The target is DRI52_02280, a UPF0102 protein from unclassified Chloroflexota, possibly just one domain of it. The binding site spans a helical face, neighbouring strands and a loop.

Target sequence: MSRARKQLGQWGEDLAARYLQERGYVIRARNYRYSNVGEMDLVTERDGQLVFVEVRTRRGNAYGTPEESITSAKQARLAEVAQAYVQEHEWAGDWQIDVVAVELTPRGQLLRVTHLPNAIEGR

The starting antibody Fv: VH: QVQLVETGGGLVQPGGSLRLSCEASEITLETLDLTWVRQAPGKGLEWVSLIYGDILSDLSDSLKGRFTVSRDNSKNTMNLEMNSLRAGDTAVYYCARINLEVGGGMDVWGQGTTVTVSS VL: AIQLTQSPSSLSASVGDRVTITCQATHDFDFALNWYQQKPGKAPKLLIYDESNLHTGVPSRFSGSGFGTTFTFTISSLQPEDIATYFCHQQFGLTQIFGPGTKVEIK

A model of the two together, with the target as the first chain:
């Protein structure tokens, strides 16, 4: 992965975090990794609910929906990472896994942020 | 045509606070991408903050903690709350529209409001 | 950190001269680069967007080009009313980055 594409992905995650914070989400963790299973982009909380977030950033080209780019295998890994976090922090409340899609123009300007609640089955 | 008017500038002591407002004509702020840009005397342009439609707002990293940008839909204004002001904040503060149809260029500017921080 | 530089910082030229200003970005993210004119005591004015497109009402003596990290702004035949400072600008996501400016004067 080129240096520029890696930085673009990190920028999209930062943007998603700001978007959620303005909507009452508190960021608990970023880039939470569980073993060699996978990584959760954002771990957030709002109104006593833990909300795990996979961030998808796209630039300029017509492509599939965020759900179309997330395989069943990836979804299973995200669910496992979320469950690991819940167990590690002894979380007794509700939780879910959301997708946040960040869409940019070809020249890098923000077009749209789409928040897909409970888009990935965690249980 | 969209017009932008800044108000709220003035003379303030170091450590003081000011609130700047940018009012947009003929269009609600929820449909506009607006930015604050400042210019110290004899210096270049420096980005301060923005509101990106109804999606989000952001501030330059160096100003987080002292400045806050917000939208007041009842008055149709973008506001910049400036706290803990320093001599280095002395500048003309411009409000500008970011227009995606022209490369994200700032195609409408206000006339600016002057903030002077001196003891 | 992402920065824009400009050269020269100032220049002096005669009416009718060709004037060239260079803007350099520290990174090649293929983000749009725009140019502004600021006359003394006035707000900036958008001249060129996306490297080479003239904004509405801008005279054809102004032009821009470039890609990657190096961008050029040209006034083909300098006029007295072109006395101003010229700034390049690039947007990185939400962050707005300006070059330090180039002051253009008439001899």
């Amino acid at each position: 992965m080129s240096r520029a594409r890696k930085q673009l992905g990190q920028w999209g995650e930062d943007l998603a975090a700001r978007y959620l914070q303005e909507r009452g989400y508190v960021i608990r963790a970023r880039n939470y990794r569980y073993s060699n299973v996978g990584e959760m982009d954002l771990v957030t909380e709002r109104d006593g609910q833990l909300v795990f977030v996979e961030v998808r950033t796209r630039r300029g080209n017509a492509y599939g929906t965020p759900e179309e780019s997330i395989t069943s295998a990836k979804q299973a890994r995200l669910a496992e990472v979320a469950q690991a976090y819940v167990q590690e922090h002894e979380w007794a409340g509700d939780w879910q896994i959301d997708v946040v899609a960040v869409e940019l123009t070809p020249r890098g300007q923000l077009l749209r942020v789409t928040h897909l609640p409970n888009a990935i089955e965690g249980r | 045509q969209v017009q932008l008017v800044e108000t709220g500038g003035g003379l303030v002591q170091p450590g003081g606070s000011l609130r700047l407002s940018c009012e947009a004509s003929e269009i609600t702020l929820e449909t506009l991408d607006l930015t604050w840009v400042r210019q110290a005397p004899g210096k270049g342009l420096e980005w301060v903050s923005l509101i990106y439609g109804d999606i989000l707002s952001d501030l330059s990293d160096s100003l987080k903690g002292r400045f806050t940008v917000s939208r007041d839909n009842s008055k149709n204004t973008m506001n910049l709350e400036m706290n803990s002001l320093r001599a280095g904040d002395t500048a003309v503060y411009y409000c500008a529209r970011i227009n995606l149809e022209v490369g994200g260029g700032m195609d409408v500017w206000g006339q600016g409001t002057t903030v002077t921080v001196s003891s | 950190a992402i920065q824009l530089t400009q050269s020269p910082s100032s220049l002096s030229a005669s009416v009718g001269d060709r004037v060239t200003i260079t803007c350099q970005a520290t990174h090649d993210f293929d983000f749009a680069l725009n140019w502004y004119q600021q006359k003394p005591g006035k707000a900036p004015k958008l001249l060129i967007y996306d490297e080479s497109n003239l904004h509405t009402g801008v005279p054809s003596r102004f032009s821009g080009s470039g890609f990657g990290t190096t961008f050029t702004f040209t006034i083909s035949s300098l006029q007295p009313e072109d006395i101003a400072t010229y700034f390049c600008h690039q947007q990185f996501g939400l962050t707005q980055i300006f070059g330090p400016g180039t002051k253009v004067e008439i001899k």

Numbering is sequential along each chain. H: and L: mark the binder's heavy and light chains, and unprefixed residues belong to the target. All structures and binding effects described here come from computation, not experiment. Each variant is compared with the baseline, the best design so far.

## Variant 1: CDR-H2

What does H:Leu56Gly do to binding?

Prediction: The variant is expected to be a much weaker binder. H:Leu56 rests against helical Leu15, whereas the glycine variant cannot be placed reliably on the target. Glycine may leave the loop too flexible, though no dependable contacts are available to confirm this. Leucine stays.

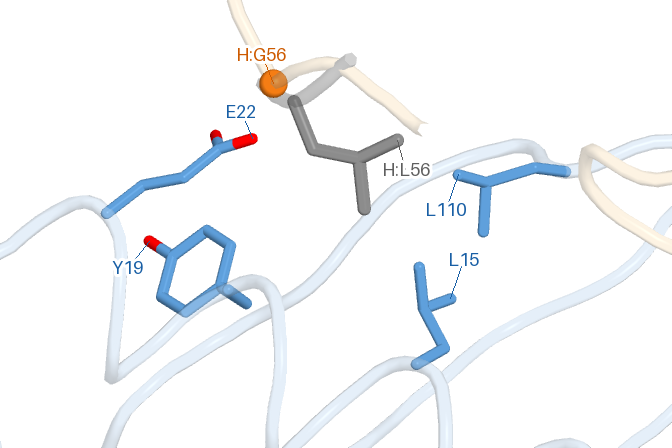
H:Leu56Gly near Leu15, Tyr19, Glu22 and Leu110, with the old side chain gray, the new one orange and target residues blue. These views use one predicted model apiece and draw its polar contacts as dashes; only those that persist from model to model count as bonds in the text.

## Variant 2: CDR-H2 and CDR-L1

How does H:Asp58Tyr/L:Asp30Asn fare?

Prediction: The modelled interaction gets weaker. H:Tyr58 still lies against Arg18, and L:Asn30 keeps the backbone hydrogen bond to Arg107, but neither neutral residue can form the aspartate's salt bridge. New CDR-L3 contacts with Leu8 and Gly108 do not compensate. Lost charge pairing is a plausible cause, though either substitution could be responsible. Neither is kept.

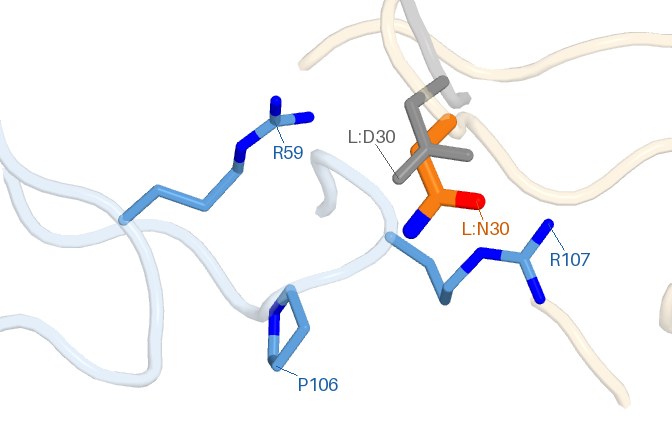
L:Asp30Asn beside Arg59, Pro106 and Arg107.

## Variant 3: CDR-H2 and CDR-L1

What follows from H:Ser57Thr/L:Phe31Leu?

Prediction: The variant scores level with the baseline. Threonine retains a hydroxyl and serine's hydrogen bonds to Glu22. L:Leu31 gives up the ring's contacts with Arg59 and Gly108 but keeps the backbone bond to Arg107. A new backbone bond between L:Gly93 and Gly108 may offset the loss. The baseline stands.

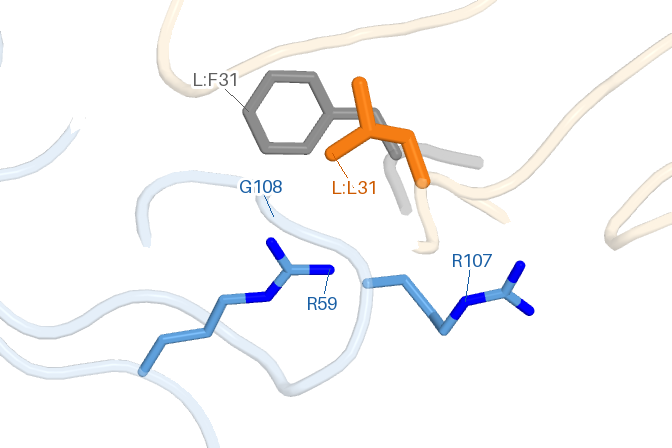
L:Phe31Leu with Arg59, Arg107 and Gly108.

## Variant 4: CDR-H3 and CDR-L3

How does the interface respond to H:Gly104Gln/L:Leu94Ile?

Prediction: The modelled interface deteriorates sharply. In the baseline, H:Gly104 only grazes Gln109, while L:Leu94 sits against Leu15 and Leu110. The variant has no trustworthy bound arrangement, so contacts cannot explain the result. Isoleucine's branch near the backbone might fit poorly, but the glutamine could also be responsible. Both are dropped.

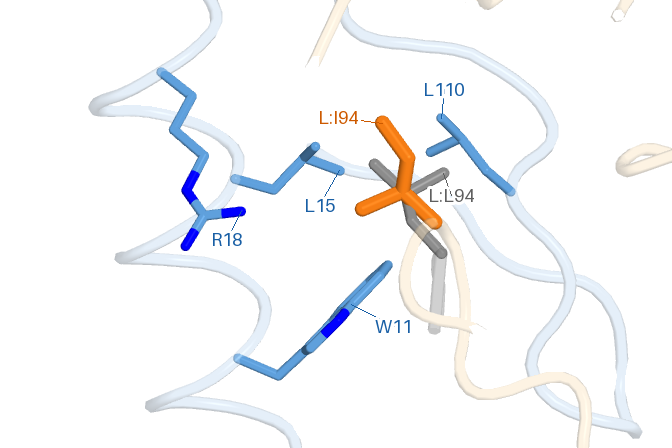
L:Leu94Ile among Trp11, Leu15, Arg18 and Leu110.

## Variant 5: CDR-H2 and CDR-L3

What is the effect of H:Tyr52His/L:Gly93Met?

Prediction: This variant outperforms the baseline in silico. L:Gly93 hardly reaches Trp11 and Gly108, whereas methionine lies against Trp11, Gly12, Leu15 and Leu104 and makes a backbone hydrogen bond with Gly108. H:His52 stays against Leu110 but loses tyrosine's bond to its backbone, and H:Asp54 loses its backbone bond to Arg23.

Filling a hydrophobic patch with a flexible, nonpolar side chain is the likeliest benefit, although the substitutions are not tested separately. Both enter the baseline.

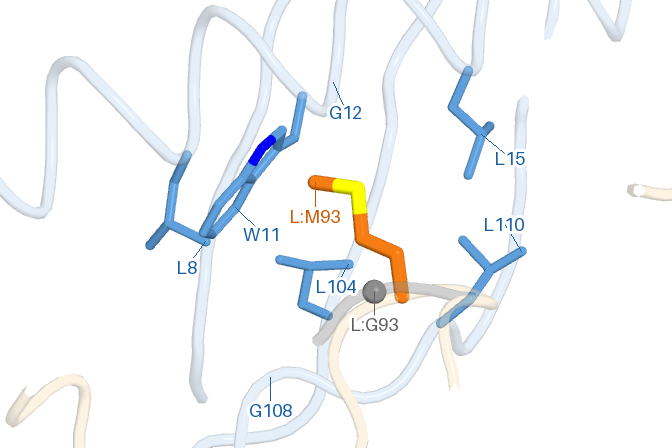
L:Gly93Met among Leu8, Trp11, Gly12, Leu15, Leu104, Gly108 and Leu110.

## Variant 6: CDR-H2 and CDR-L2

Where does H:Ile55Lys/L:Asp50Gln leave the design?

Prediction: The modelled interaction is about as strong as before. H:Lys55 keeps the backbone bond to Arg23 but loses isoleucine's nonpolar contacts with Tyr19 and Val113. L:Gln50 touches Arg107 without the former salt bridge, perhaps tolerably because other acidic residues remain nearby. Neither is adopted.

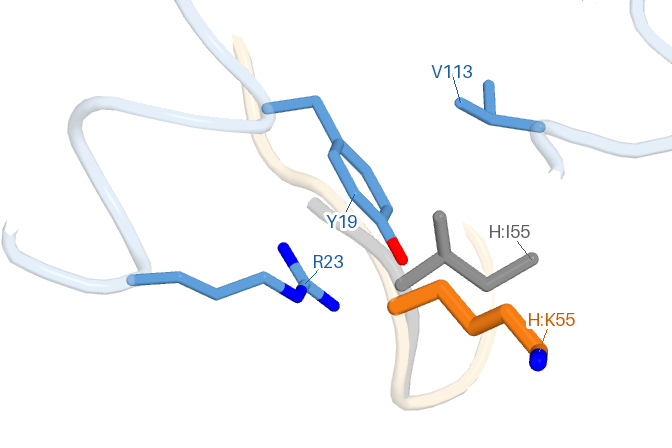
H:Ile55Lys near Tyr19, Arg23 and Val113.

## Variant 7: CDR-L1

What happens with L:Phe29Asn?

Prediction: The design is expected to be a weaker binder. The phenylalanine ring covers Ala4, Gln7 and Trp11 on the helix. Small, polar asparagine retains only the backbone bond to Arg59, and L:Met93 also loses contact with Gly12. This surface appears to favor a large nonpolar partner, and phenylalanine stays.

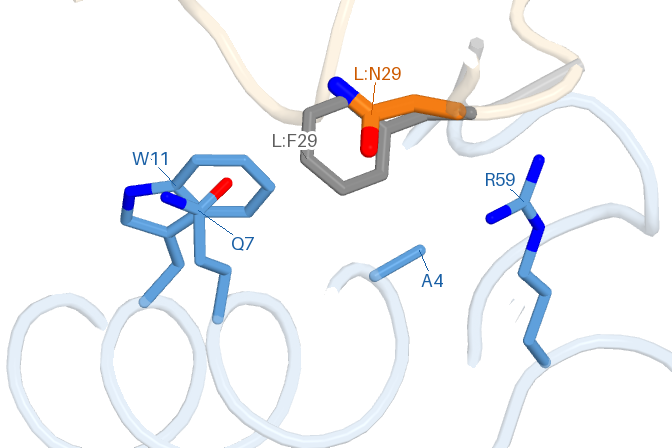
L:Phe29Asn with Ala4, Gln7, Trp11 and Arg59.

## Variant 8: CDR-H2 and CDR-L1

How does H:Leu56Met/L:Asp30Phe compare?

Prediction: It roughly matches the baseline in silico. H:Met56 keeps leucine's contacts with Leu15 and Tyr19 and also reaches Leu110. L:Phe30 trades the Arg107 salt bridge for packing against that arginine, retaining the backbone bond. Nearby, L:Asp50 loses its salt bridge, and L:Phe31 its Arg59 contact and Arg107 bond. Added packing may balance these losses. The baseline is unchanged.

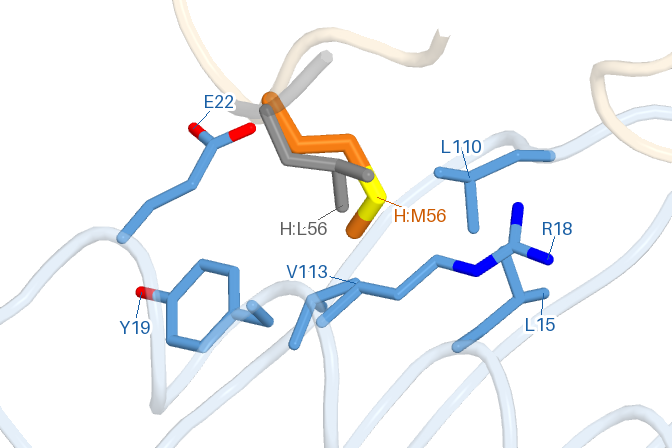
H:Leu56Met among Leu15, Arg18, Tyr19, Glu22, Leu110 and Val113.

## Variant 9: CDR-L3

What comes of L:Phe92Leu?

Prediction: The modelled interface holds steady. Leucine sits against Trp11 as phenylalanine does, suggesting that this position can use a nonpolar side chain without an aromatic ring. With no gain, phenylalanine remains.

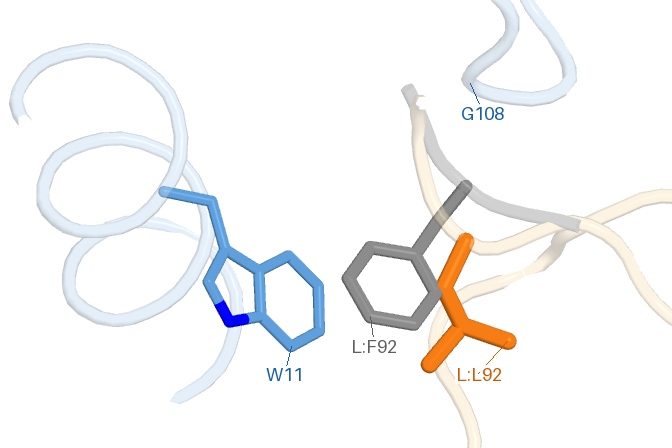
L:Phe92Leu beside Trp11 and Gly108.

## Variant 10: CDR-H2 and CDR-H3

What does H:Asp58Glu/H:Gly104Tyr do to binding?

Prediction: The variant scores about even with the baseline. H:Glu58 preserves the negative charge, the packing and the salt bridge at Arg18. H:Tyr104 reaches Thr105 and Gln109, showing that a large side chain can fit here. However, H:Leu100 loses contact with Gln109 and L:Phe31 with Arg59, possibly cancelling any benefit. Neither substitution is kept.

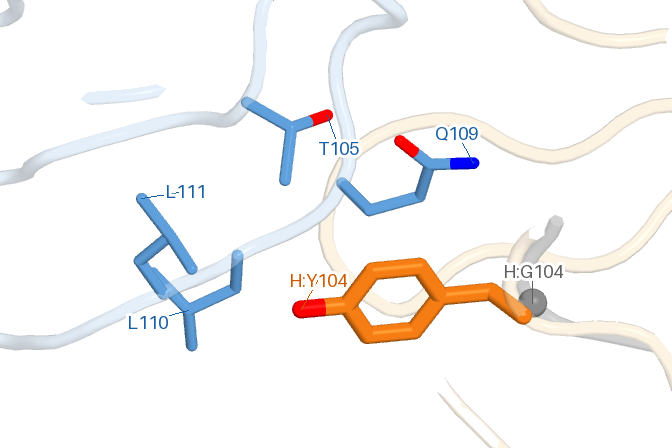
H:Gly104Tyr near Thr105, Gln109, Leu110 and Leu111.

## Variant 11: CDR-L1 and CDR-L3

How does L:Asp30Gly/L:Gln91Met fare?

Prediction: It underperforms the baseline in silico. L:Gly30 keeps the backbone bond to Arg107 but has no side chain for a salt bridge. L:Met91 touches Gln109 as glutamine does, though it is less polar. L:Phe31 loses contact with Arg59, and L:Met93 with Gly12. This pair alone cannot show which substitution matters, and both are dropped.

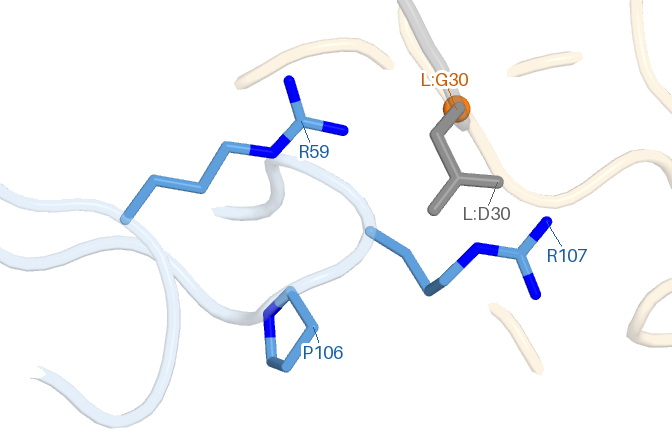
L:Asp30Gly beside Arg59, Pro106 and Arg107.

## Variant 12: CDR-H2 and CDR-L2

What is the effect of H:His52Asn/L:Glu51Arg?

Prediction: Modelled binding is essentially unchanged. H:Asn52 largely withdraws from Leu110, and L:Arg51 replaces a salt bridge to Arg107 with a nearby like charge. H:Leu56 shifts from Leu15 to Arg18, and L:Ile2 leaves Trp11. In possible compensation, H:Asp54 regains its backbone bond to Arg23, and positively charged H:Lys64 no longer sits close to Arg18. The baseline stands.

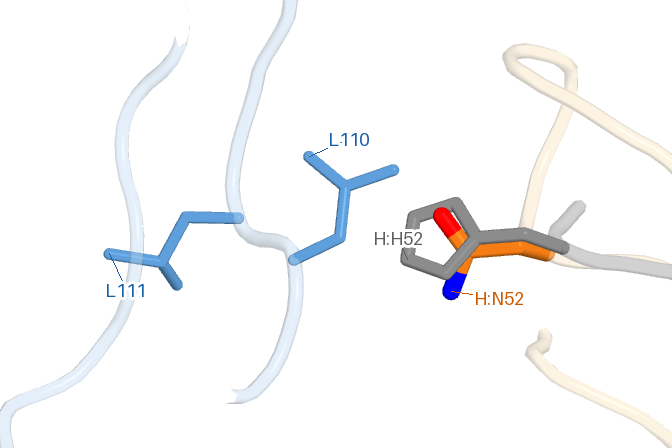
H:His52Asn next to Leu110 and Leu111.

## Variant 13: CDR-H2

What happens with H:Leu56Val?

Prediction: The modelled interaction gets stronger. Shorter valine gives up leucine's contacts with Leu15 and Tyr19 and only brushes Arg18 and Glu22. H:Ile55 loses its backbone bond to Arg23 and H:Ser57 its bonds to Glu22, but H:Asp54 gains a salt bridge and a backbone bond to Arg23.

Valine may let the loop settle differently while restraining it more than glycine does. That would fit leucine, methionine and valine all being workable here. H:Val56 joins the baseline.

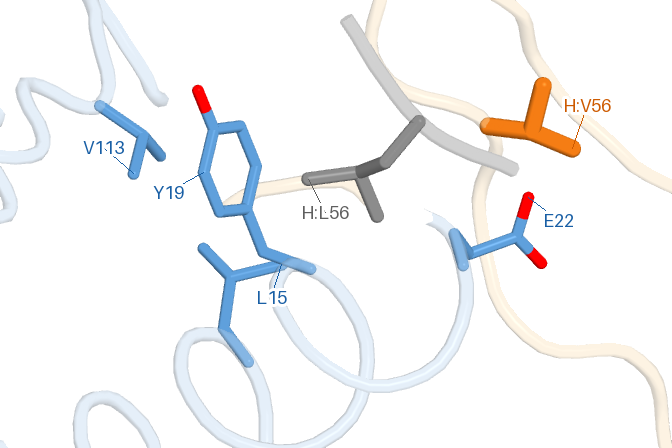
H:Leu56Val near Leu15, Tyr19, Glu22 and Val113.

## Variant 14: CDR-L3

What follows from L:Gln91Met?

Prediction: The variant scores below the baseline. L:Gln91 now both touches Gln109 and hydrogen-bonds to it. Methionine preserves the contact but lacks the amide for that bond, which probably explains the decline. This substitution may also have contributed in variant 11. Glutamine stays.

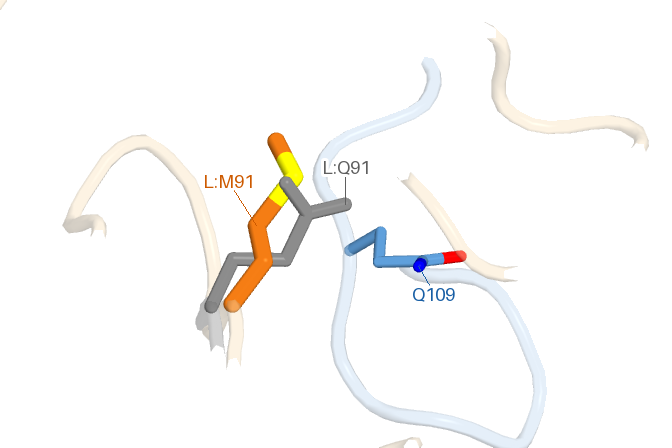
L:Gln91Met facing Gln109.

## What this target wants

The best design carries H:Tyr52His/H:Leu56Val/L:Gly93Met. It is expected to be a much stronger binder than the start, with moderate confidence in its modelled interface.

Final sequence: VH: QVQLVETGGGLVQPGGSLRLSCEASEITLETLDLTWVRQAPGKGLEWVSLIHGDIVSDLSDSLKGRFTVSRDNSKNTMNLEMNSLRAGDTAVYYCARINLEVGGGMDVWGQGTTVTVSS VL: AIQLTQSPSSLSASVGDRVTITCQATHDFDFALNWYQQKPGKAPKLLIYDESNLHTGVPSRFSGSGFGTTFTFTISSLQPEDIATYFCHQQFMLTQIFGPGTKVEIK

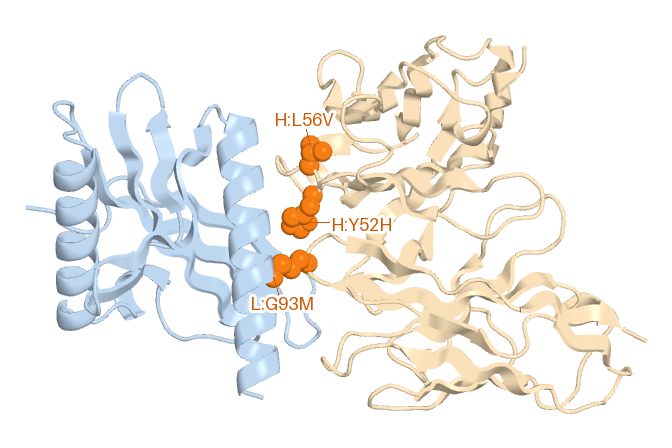
The final complex, with the target pale blue, the binder pale orange and side chains that differ from the start as orange spheres.

The predictions favor nonpolar cover for the surface around Trp11. That means a large ring at L:29, methionine at L:93 reaching Leu8, Leu15 and Leu104, and phenylalanine or leucine at L:92. L:Leu94 and H:His52 rest against Leu110, while Gln109 prefers a hydrogen-bonding amide at L:91.

On the helix, the predictions favor compact valine at H:56, with H:Asp54 pairing with Arg23 and an acidic residue at H:58 facing Arg18. L:Asp30, L:Asp50 and L:Glu51 surround Arg107, though each can be replaced in some combination without a net predicted loss.

The substitutions to avoid, on these predictions, are glycine at H:56, asparagine at L:29 and methionine at L:91. H:Gly104Gln/L:Leu94Ile and H:Asp58Tyr/L:Asp30Asn are also disfavored as pairs, with their individual effects unresolved.